The target is a HicB family antitoxin from a type II toxin-antitoxin system. The binding site spans its N-terminal strand, a helical surface and nearby loop residues, and the binder is a nanobody.

Target sequence: MKLTVDIHKGEKFFIARVPELGVTTQGKTRQEAKKNLKEAVQLHLESMVEYMIEKGNVKFSNNRVISLSK

Starting nanobody: QVQLQESGGGLVQAGGSLRLSCAVSGSVSDIIPMDWYRQAPGKQRELVASLFGTGKTKYADSVKGRFTITRDNAKNTVYLQMNSLKPEDTAVYYCHALVEEIDDDESLFFYWGQGTQVTVSS

A model of the two together, with the target as the first chain:
Amino acid sequence: MKLTVDIHKGEKFFIARVPELGVTTQGKTRQEAKKNLKEAVQLHLESMVEYMIEKGNVKFSNNRVISLSK
Amino acid sequence: QVQLQESGGGLVQAGGSLRLSCAVSGSVSDIIPMDWYRQAPGKQRELVASLFGTGKTKYADSVKGRFTITRDNAKNTVYLQMNSLKPEDTAVYYCHALVEEIDDDESLFFYWGQGTQVTVSS
Repeated sequence: MKLTVDIHKGEKFFIARVPELGVTTQGKTRQEAKKNLKEAVQLHLESMVEYMIEKGNVKFSNNRVISLSK
Repeated sequence: QVQLQESGGGLVQAGGSLRLSCAVSGSVSDIIPMDWYRQAPGKQRELVASLFGTGKTKYADSVKGRFTITRDNAKNTVYLQMNSLKPEDTAVYYCHALVEEIDDDESLFFYWGQGTQVTVSS
């Protein structure tokens, strides 16, 4: 399964996002923006794991699924 | 191309121990988290343990205190030490990871291993 990484330069900062997770970050360089993105993705996945342990299954809002039942 | 390969499964008596390994190979730039899941016959695949890049770990309540997830960063390998095994732990165990591949700035990929069978007899 694939997550999309979109990195582009805005007016002052590079903007990095993973749309499937609804995660967006920025940085002064492309490398900084990507580093911040990977950290934010990891935090997002940590929250999902906590929710799974407490509540069961987890779904992504855009129908991309980290399959927890498979 | 990235591949996850589990090993260490087998048949064990209740109360026994096993150590599973999951080795990641191929064109890997970074591994964001690594996890273990399991699937018993007729049941859905469930999370067992997660290891995050921060070193933080999380465990399903059913295995807490008995199972330990660790990794060897030099070998891109994660381990699941399973102690005090019960018949209810019988399942196929899968490793799962989110991977950044070398020279790929536009994607992150989830990979599953093929699974390793753990059978705990009473």

Numbering runs sequentially along each chain rather than following an antibody scheme, and residues belong to the binder unless marked as the target's. All structures and outcomes here are computed, with no experimental check.

At the start, CDR1 and CDR2 lie against the target's helical surface, while CDR3 pairs with its N-terminal strand. Each trial mutates the best design so far, called the baseline.

True or false: the p.Thr54Asn/p.Asp105Pro/p.Ser107Ala/p.Phe109Asp variant is predicted to bind less tightly than the baseline.

Result: True, so it is set aside. In CDR2, Asn54 gains a hydrogen bond to target Glu46. In CDR3, Ala107 and Asp109 still touch target Lys2, with Asp109 also bonding to its backbone. Pro105 trades salt bridges with target Arg30 and Lys34 for a backbone hydrogen bond to the latter. No single mutation can be blamed.

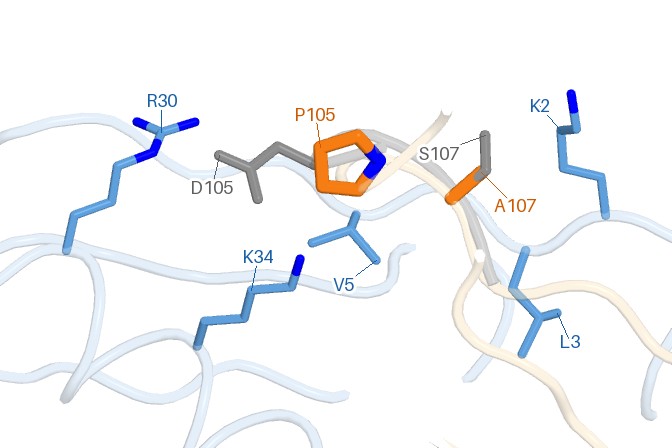
p.Asp105Pro/p.Ser107Ala near target Lys2, Arg30 and Lys34, with old side chains gray, new ones orange and target residues blue. These views use one predicted model apiece and draw its polar contacts as dashes; the text goes by what most predictions agree on, which may be fewer bonds.

Is p.Glu106Asn/p.Phe109Thr a gain or a loss for predicted binding?

Result: Seemingly a gain, and it becomes the baseline. Both CDR3 positions keep their contacts: Asn106 bonds backbone to backbone with target Val5, and Thr109 rests against target Lys2. Phe110 also reaches target Leu45, but it does so in the first trial too, so the contacts do not explain the gain.

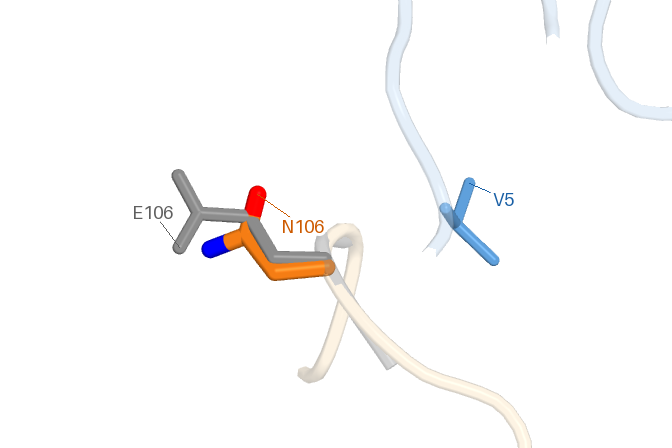
p.Glu106Asn beside target Val5.

Does the p.Asp30Val/p.Leu98Gly variant show enhanced predicted affinity over the baseline?

Result: No, greatly diminished. Valine cannot sustain the salt bridge from CDR1 Asp30 to target Lys38, and glycine removes the CDR3 side chain lying against target Leu3. The binder shifts, losing contacts with target Gln42 and Val49. Either original residue, or both, may help hold it in place.

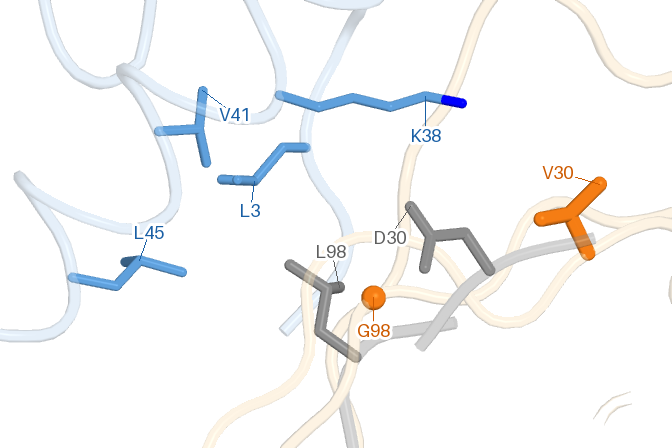
p.Asp30Val/p.Leu98Gly with target Leu3, Lys38, Val41 and Leu45.

How does p.Ile32Leu/p.Thr54Arg/p.Lys58Phe/p.Ser107Ala affect the computed favourability of binding?

Result: It goes up, and all four are carried forward. In CDR2, Phe58 gives up a salt bridge to target Glu50 but spreads across target Glu46, Val49, Glu50 and Ile53. A broad ring plausibly suits this partly hydrophobic patch, though its effect is not isolated. CDR1 Leu32 keeps its predecessor's contacts, Arg54 and Ala107 only graze the target, and Lys56 loses its salt bridge to target Glu46.

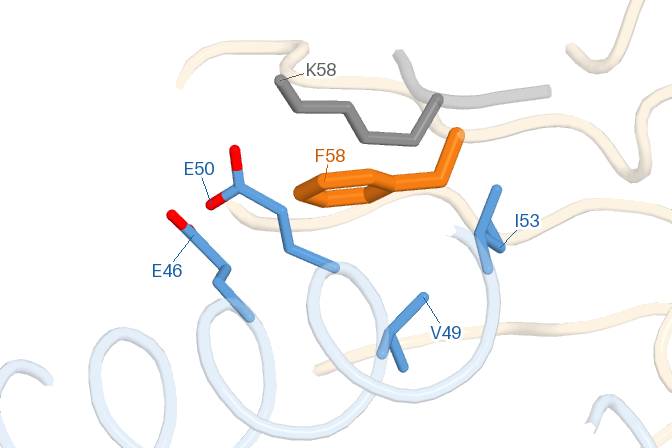
p.Lys58Phe with target Glu46, Val49, Glu50 and Ile53.

Put plainly, is p.Leu98Trp/p.Asn106Trp predicted to help or harm binding?

Result: It harms it badly. The baseline's Leu98 meets target Leu3, and Asn106 pairs with target Val5. With both tryptophans, the binder cannot be placed reliably, so there are no new contacts to interpret. Crowding along the strand is one possible cause.

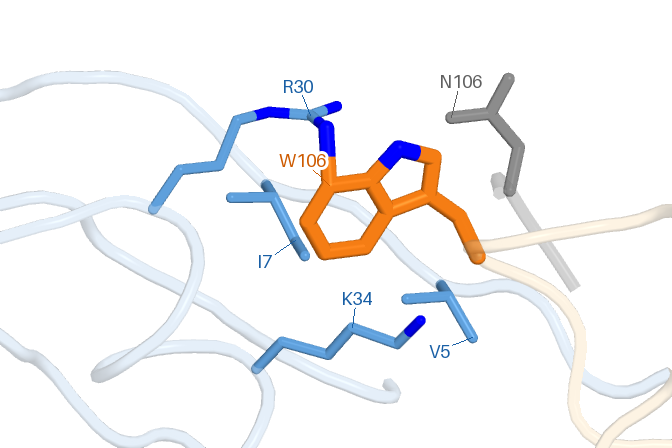
p.Asn106Trp with target Val5, Ile7, Arg30 and Lys34.

Which bin fits the prediction for p.Phe52Lys/p.Glu100Gln: stronger binder, weaker binder or no change?

Result: Much weaker binder. In CDR2, Phe52 covers target Gln42, Leu45, Glu46 and Val49, whereas lysine touches only the glutamate. In CDR3, neutral Gln100 replaces salt bridges to target Lys34 and Lys38 with a hydrogen bond to the latter. Lost nonpolar cover and lost charge pairing could both contribute.

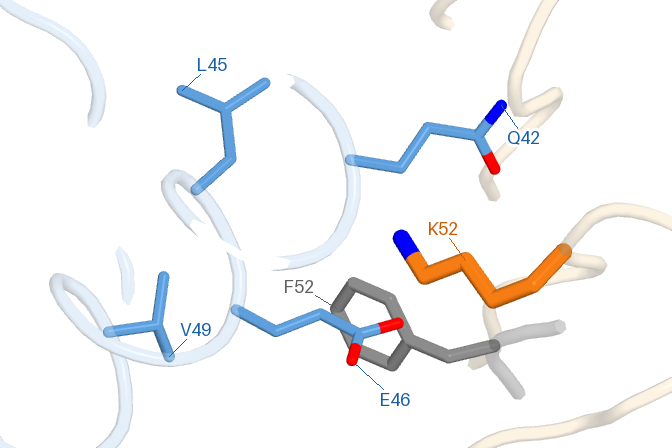
p.Phe52Lys with target Gln42, Leu45, Glu46 and Val49.

True or false: the p.Thr109Gln/p.Phe110Gly variant is predicted to bind less tightly than the baseline.

Result: True, by a wide margin. Gln109 stays against target Lys2 and adds a hydrogen bond to the backbone of target Met1. Gly110 preserves strand pairing but lacks the ring that contacts target Met1, Leu3 and Leu45, and Asp104 loses its salt bridge to target Lys2. Backbone pairing alone seems insufficient here.

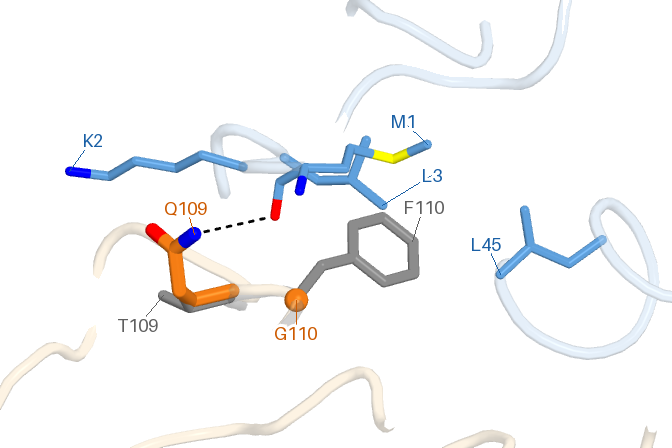
p.Thr109Gln/p.Phe110Gly with target Met1, Lys2, Leu3 and Leu45.

Would you call p.Ser50Leu/p.Glu100Gly/p.Asp104Glu/p.Asn106Asp a predicted gain or loss for binding?

Result: Seemingly a large loss. CDR2 Leu50 remains peripheral, and Asp106 keeps the backbone bond to target Val5. Gly100 forfeits the salt bridges to target Lys34 and Lys38, and Glu104, though still acidic, loses the one to target Lys2. The binder shifts, perhaps because these charge pairs help position CDR3.

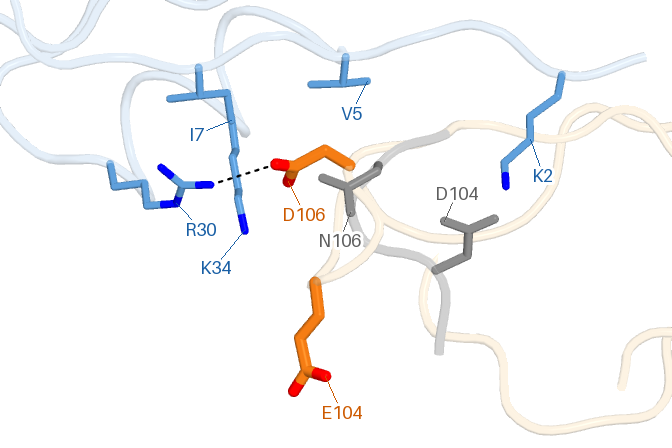
p.Asp104Glu/p.Asn106Asp with target Lys2, Val5, Arg30 and Lys34.

Is the modelled affinity of the p.Gly53Ser/p.Ile102Asp variant enhanced over the baseline?

Result: No, comparable, and the baseline stays. CDR2 Ser53 keeps the backbone hydrogen bond to target Gln42 and adds one from its side chain, while CDR3 position 102 has no lasting target contact either way. An extra hydrogen bond need not pay, since it may merely replace one with water.

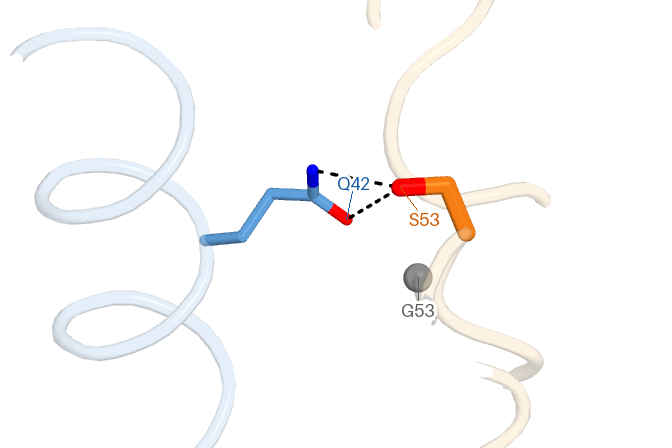
p.Gly53Ser beside target Gln42.

What does p.Lys56Asn/p.Ala107Leu do to the computed favourability of binding?

Result: It goes down. CDR2 Asn56 hydrogen-bonds to target Glu46, which the lysine only brushes, and Leu107 settles against target Lys2. Meanwhile Asp104 loses its salt bridge to that same lysine, which may outweigh the new contacts.

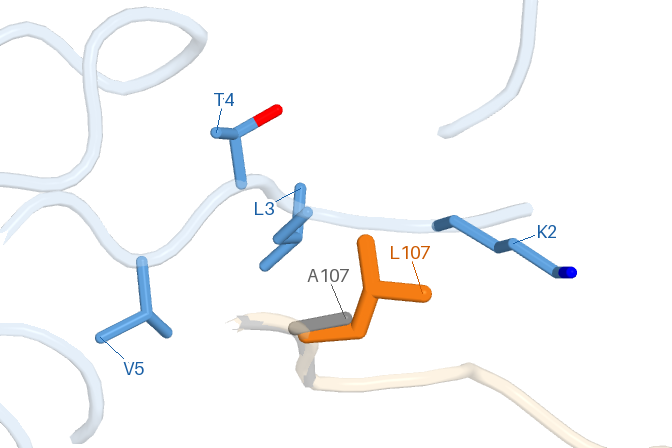
p.Ala107Leu with target Lys2, Leu3, Thr4 and Val5.

Is p.Gly53Leu/p.Asn106Leu expected to help or harm binding?

Result: It harms it. Both positions keep their backbone bonds, to target Gln42 and Val5 respectively. Leu53 now leans on target Gln42 while Phe52 loses touch with it, suggesting that added bulk displaces a neighbour. Leu106 could also contribute.

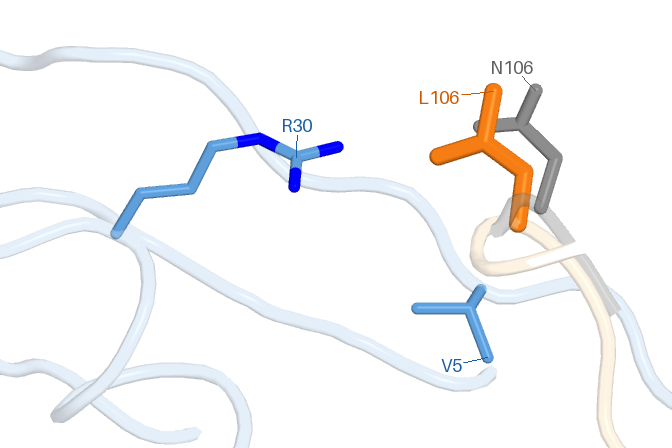
p.Asn106Leu with target Val5 and Arg30.

Sort p.Pro33Leu/p.Asp105Pro by predicted effect: stronger binder, weaker binder or no change.

Result: Stronger binder, and the new baseline. CDR1 Leu33 has less contact with target Leu45 than proline does, and Pro105 again swaps its salt bridges for a backbone bond to target Lys34. Arg54, however, now lies against target Gln42 and bonds to it through the backbone. Better seating of the loops may explain the gain. Pro105 also features in the unsuccessful first trial, so its accompanying mutations seem to matter.

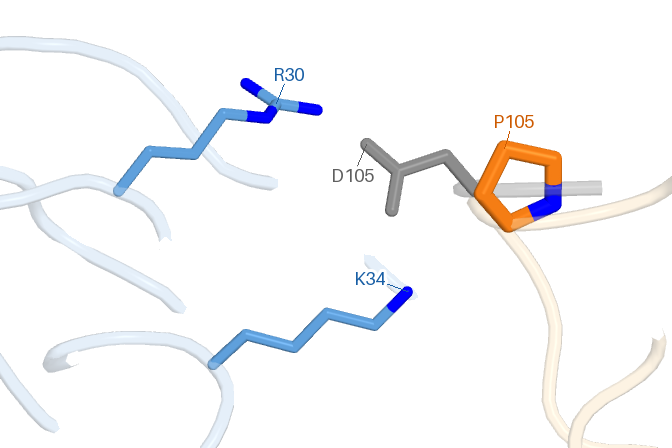
p.Asp105Pro with target Arg30 and Lys34.

True or false: the p.Ser50Phe/p.Phe52Trp variant is predicted to bind less tightly than the baseline.

Result: True. Phe50 makes firmer contact with target Val49 than serine does, but Trp52 loses that valine and target Gln42, retaining target Leu45 and Glu46. Arg54 also lets go of target Gln42. The larger rings may crowd CDR2, despite new salt bridges from Lys56.

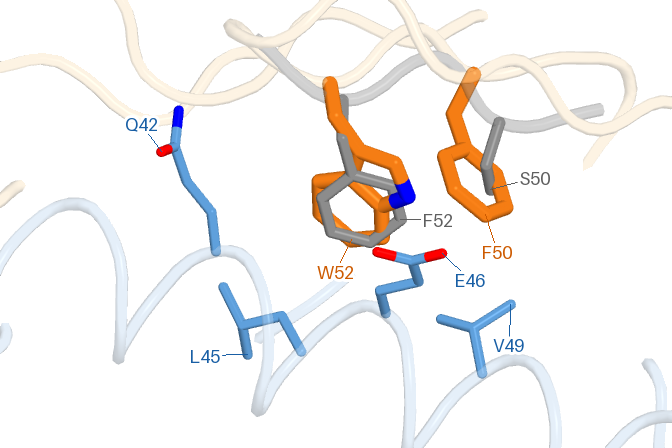
p.Ser50Phe/p.Phe52Trp with target Gln42, Leu45, Glu46 and Val49.

Does p.Phe52Asn/p.Leu108Met look like a gain or a loss for predicted binding?

Result: Seemingly a large loss. CDR3 Met108 reproduces leucine's backbone pairing with target Leu3 and its contacts with target Val5 and Val41. Asn52 offers just a hydrogen bond to target Glu46 in place of the ring's broad cover, and Gly53 and Arg54 lose their backbone bonds to target Gln42. Position 52 is the likelier cause.

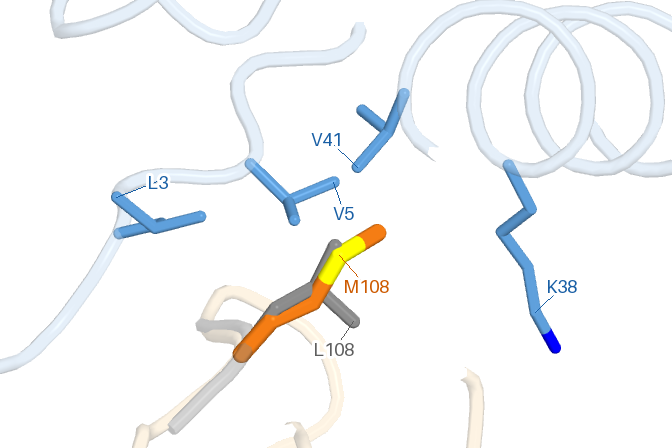
p.Leu108Met with target Leu3, Val5, Lys38 and Val41.

Does the p.Leu32Ile/p.Thr109Tyr variant show enhanced predicted affinity over the baseline?

Result: No, diminished. Ile32 still meets target Lys38 and Gln42, and Tyr109 still meets target Lys2. Elsewhere, Asp104 loses its salt bridge to that lysine and Leu108 parts from target Val41, hinting at a disturbed CDR3.

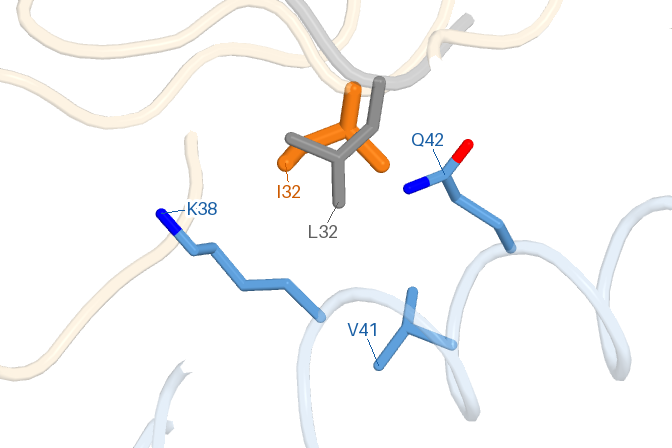
p.Leu32Ile with target Lys38, Val41 and Gln42.

How is the computed favourability of binding affected by p.Leu32Gln/p.Arg54His?

Result: It goes down sharply. Gln32 touches the same target residues as leucine but is polar. His54 hydrogen-bonds to target Gln42 and Glu46, yet lacks arginine's salt bridge to the glutamate and its contact with target Leu43. Gly53 also loses its bond to target Gln42. Either mutation could be responsible.

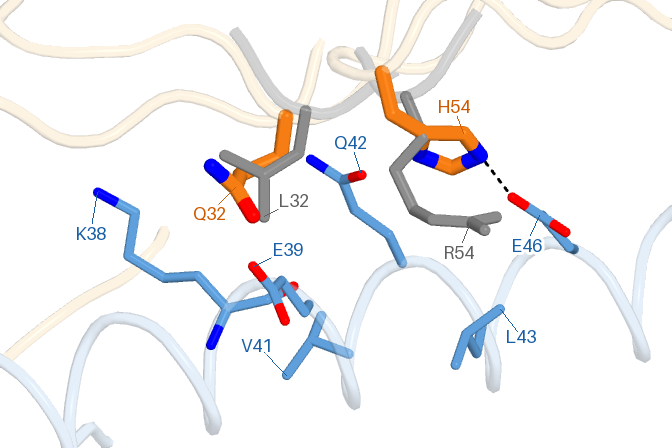
p.Leu32Gln/p.Arg54His with target Lys38, Gln42, Leu43 and Glu46.

The best design overall carries p.Ile32Leu/p.Pro33Leu/p.Thr54Arg/p.Lys58Phe/p.Asp105Pro/p.Glu106Asn/p.Ser107Ala/p.Phe109Thr. It is predicted to bind far better than the starting nanobody, with a confidently modelled interface.

Final sequence: QVQLQESGGGLVQAGGSLRLSCAVSGSVSDILLMDWYRQAPGKQRELVASLFGRGKTFYADSVKGRFTITRDNAKNTVYLQMNSLKPEDTAVYYCHALVEEIDDPNALTFYWGQGTQVTVSS

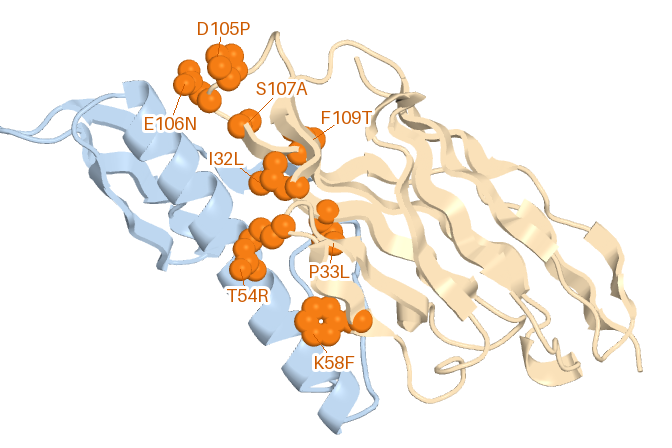
The final complex, with the target pale blue, the binder pale orange and side chains that differ from the start as orange spheres.

Although no mutation is tried alone, the predictions favor a consistent pattern. On the target's helical surface, they favor Phe52 and Phe58 over the patch around target Val49, Leu32 against target Lys38 and Gln42, a small residue at 53, and Arg54 reaching target Glu46. Along the strand, they favor backbone pairing through positions 106, 108 and 110, with hydrophobic support from Leu98, Leu108 and Phe110 and modest side chains at 106, 107 and 109. Acidic Asp30, Glu100 and Asp104 complement target Lys38, Lys34 and Lys2, while the charge at 105 appears dispensable.

The predictions discourage replacing Phe52, stripping side chains from 98, 100 or 110, and adding bulk at 50, 53, 98 or 106. Extra hydrogen bonds do not appear to make up for lost hydrophobic cover.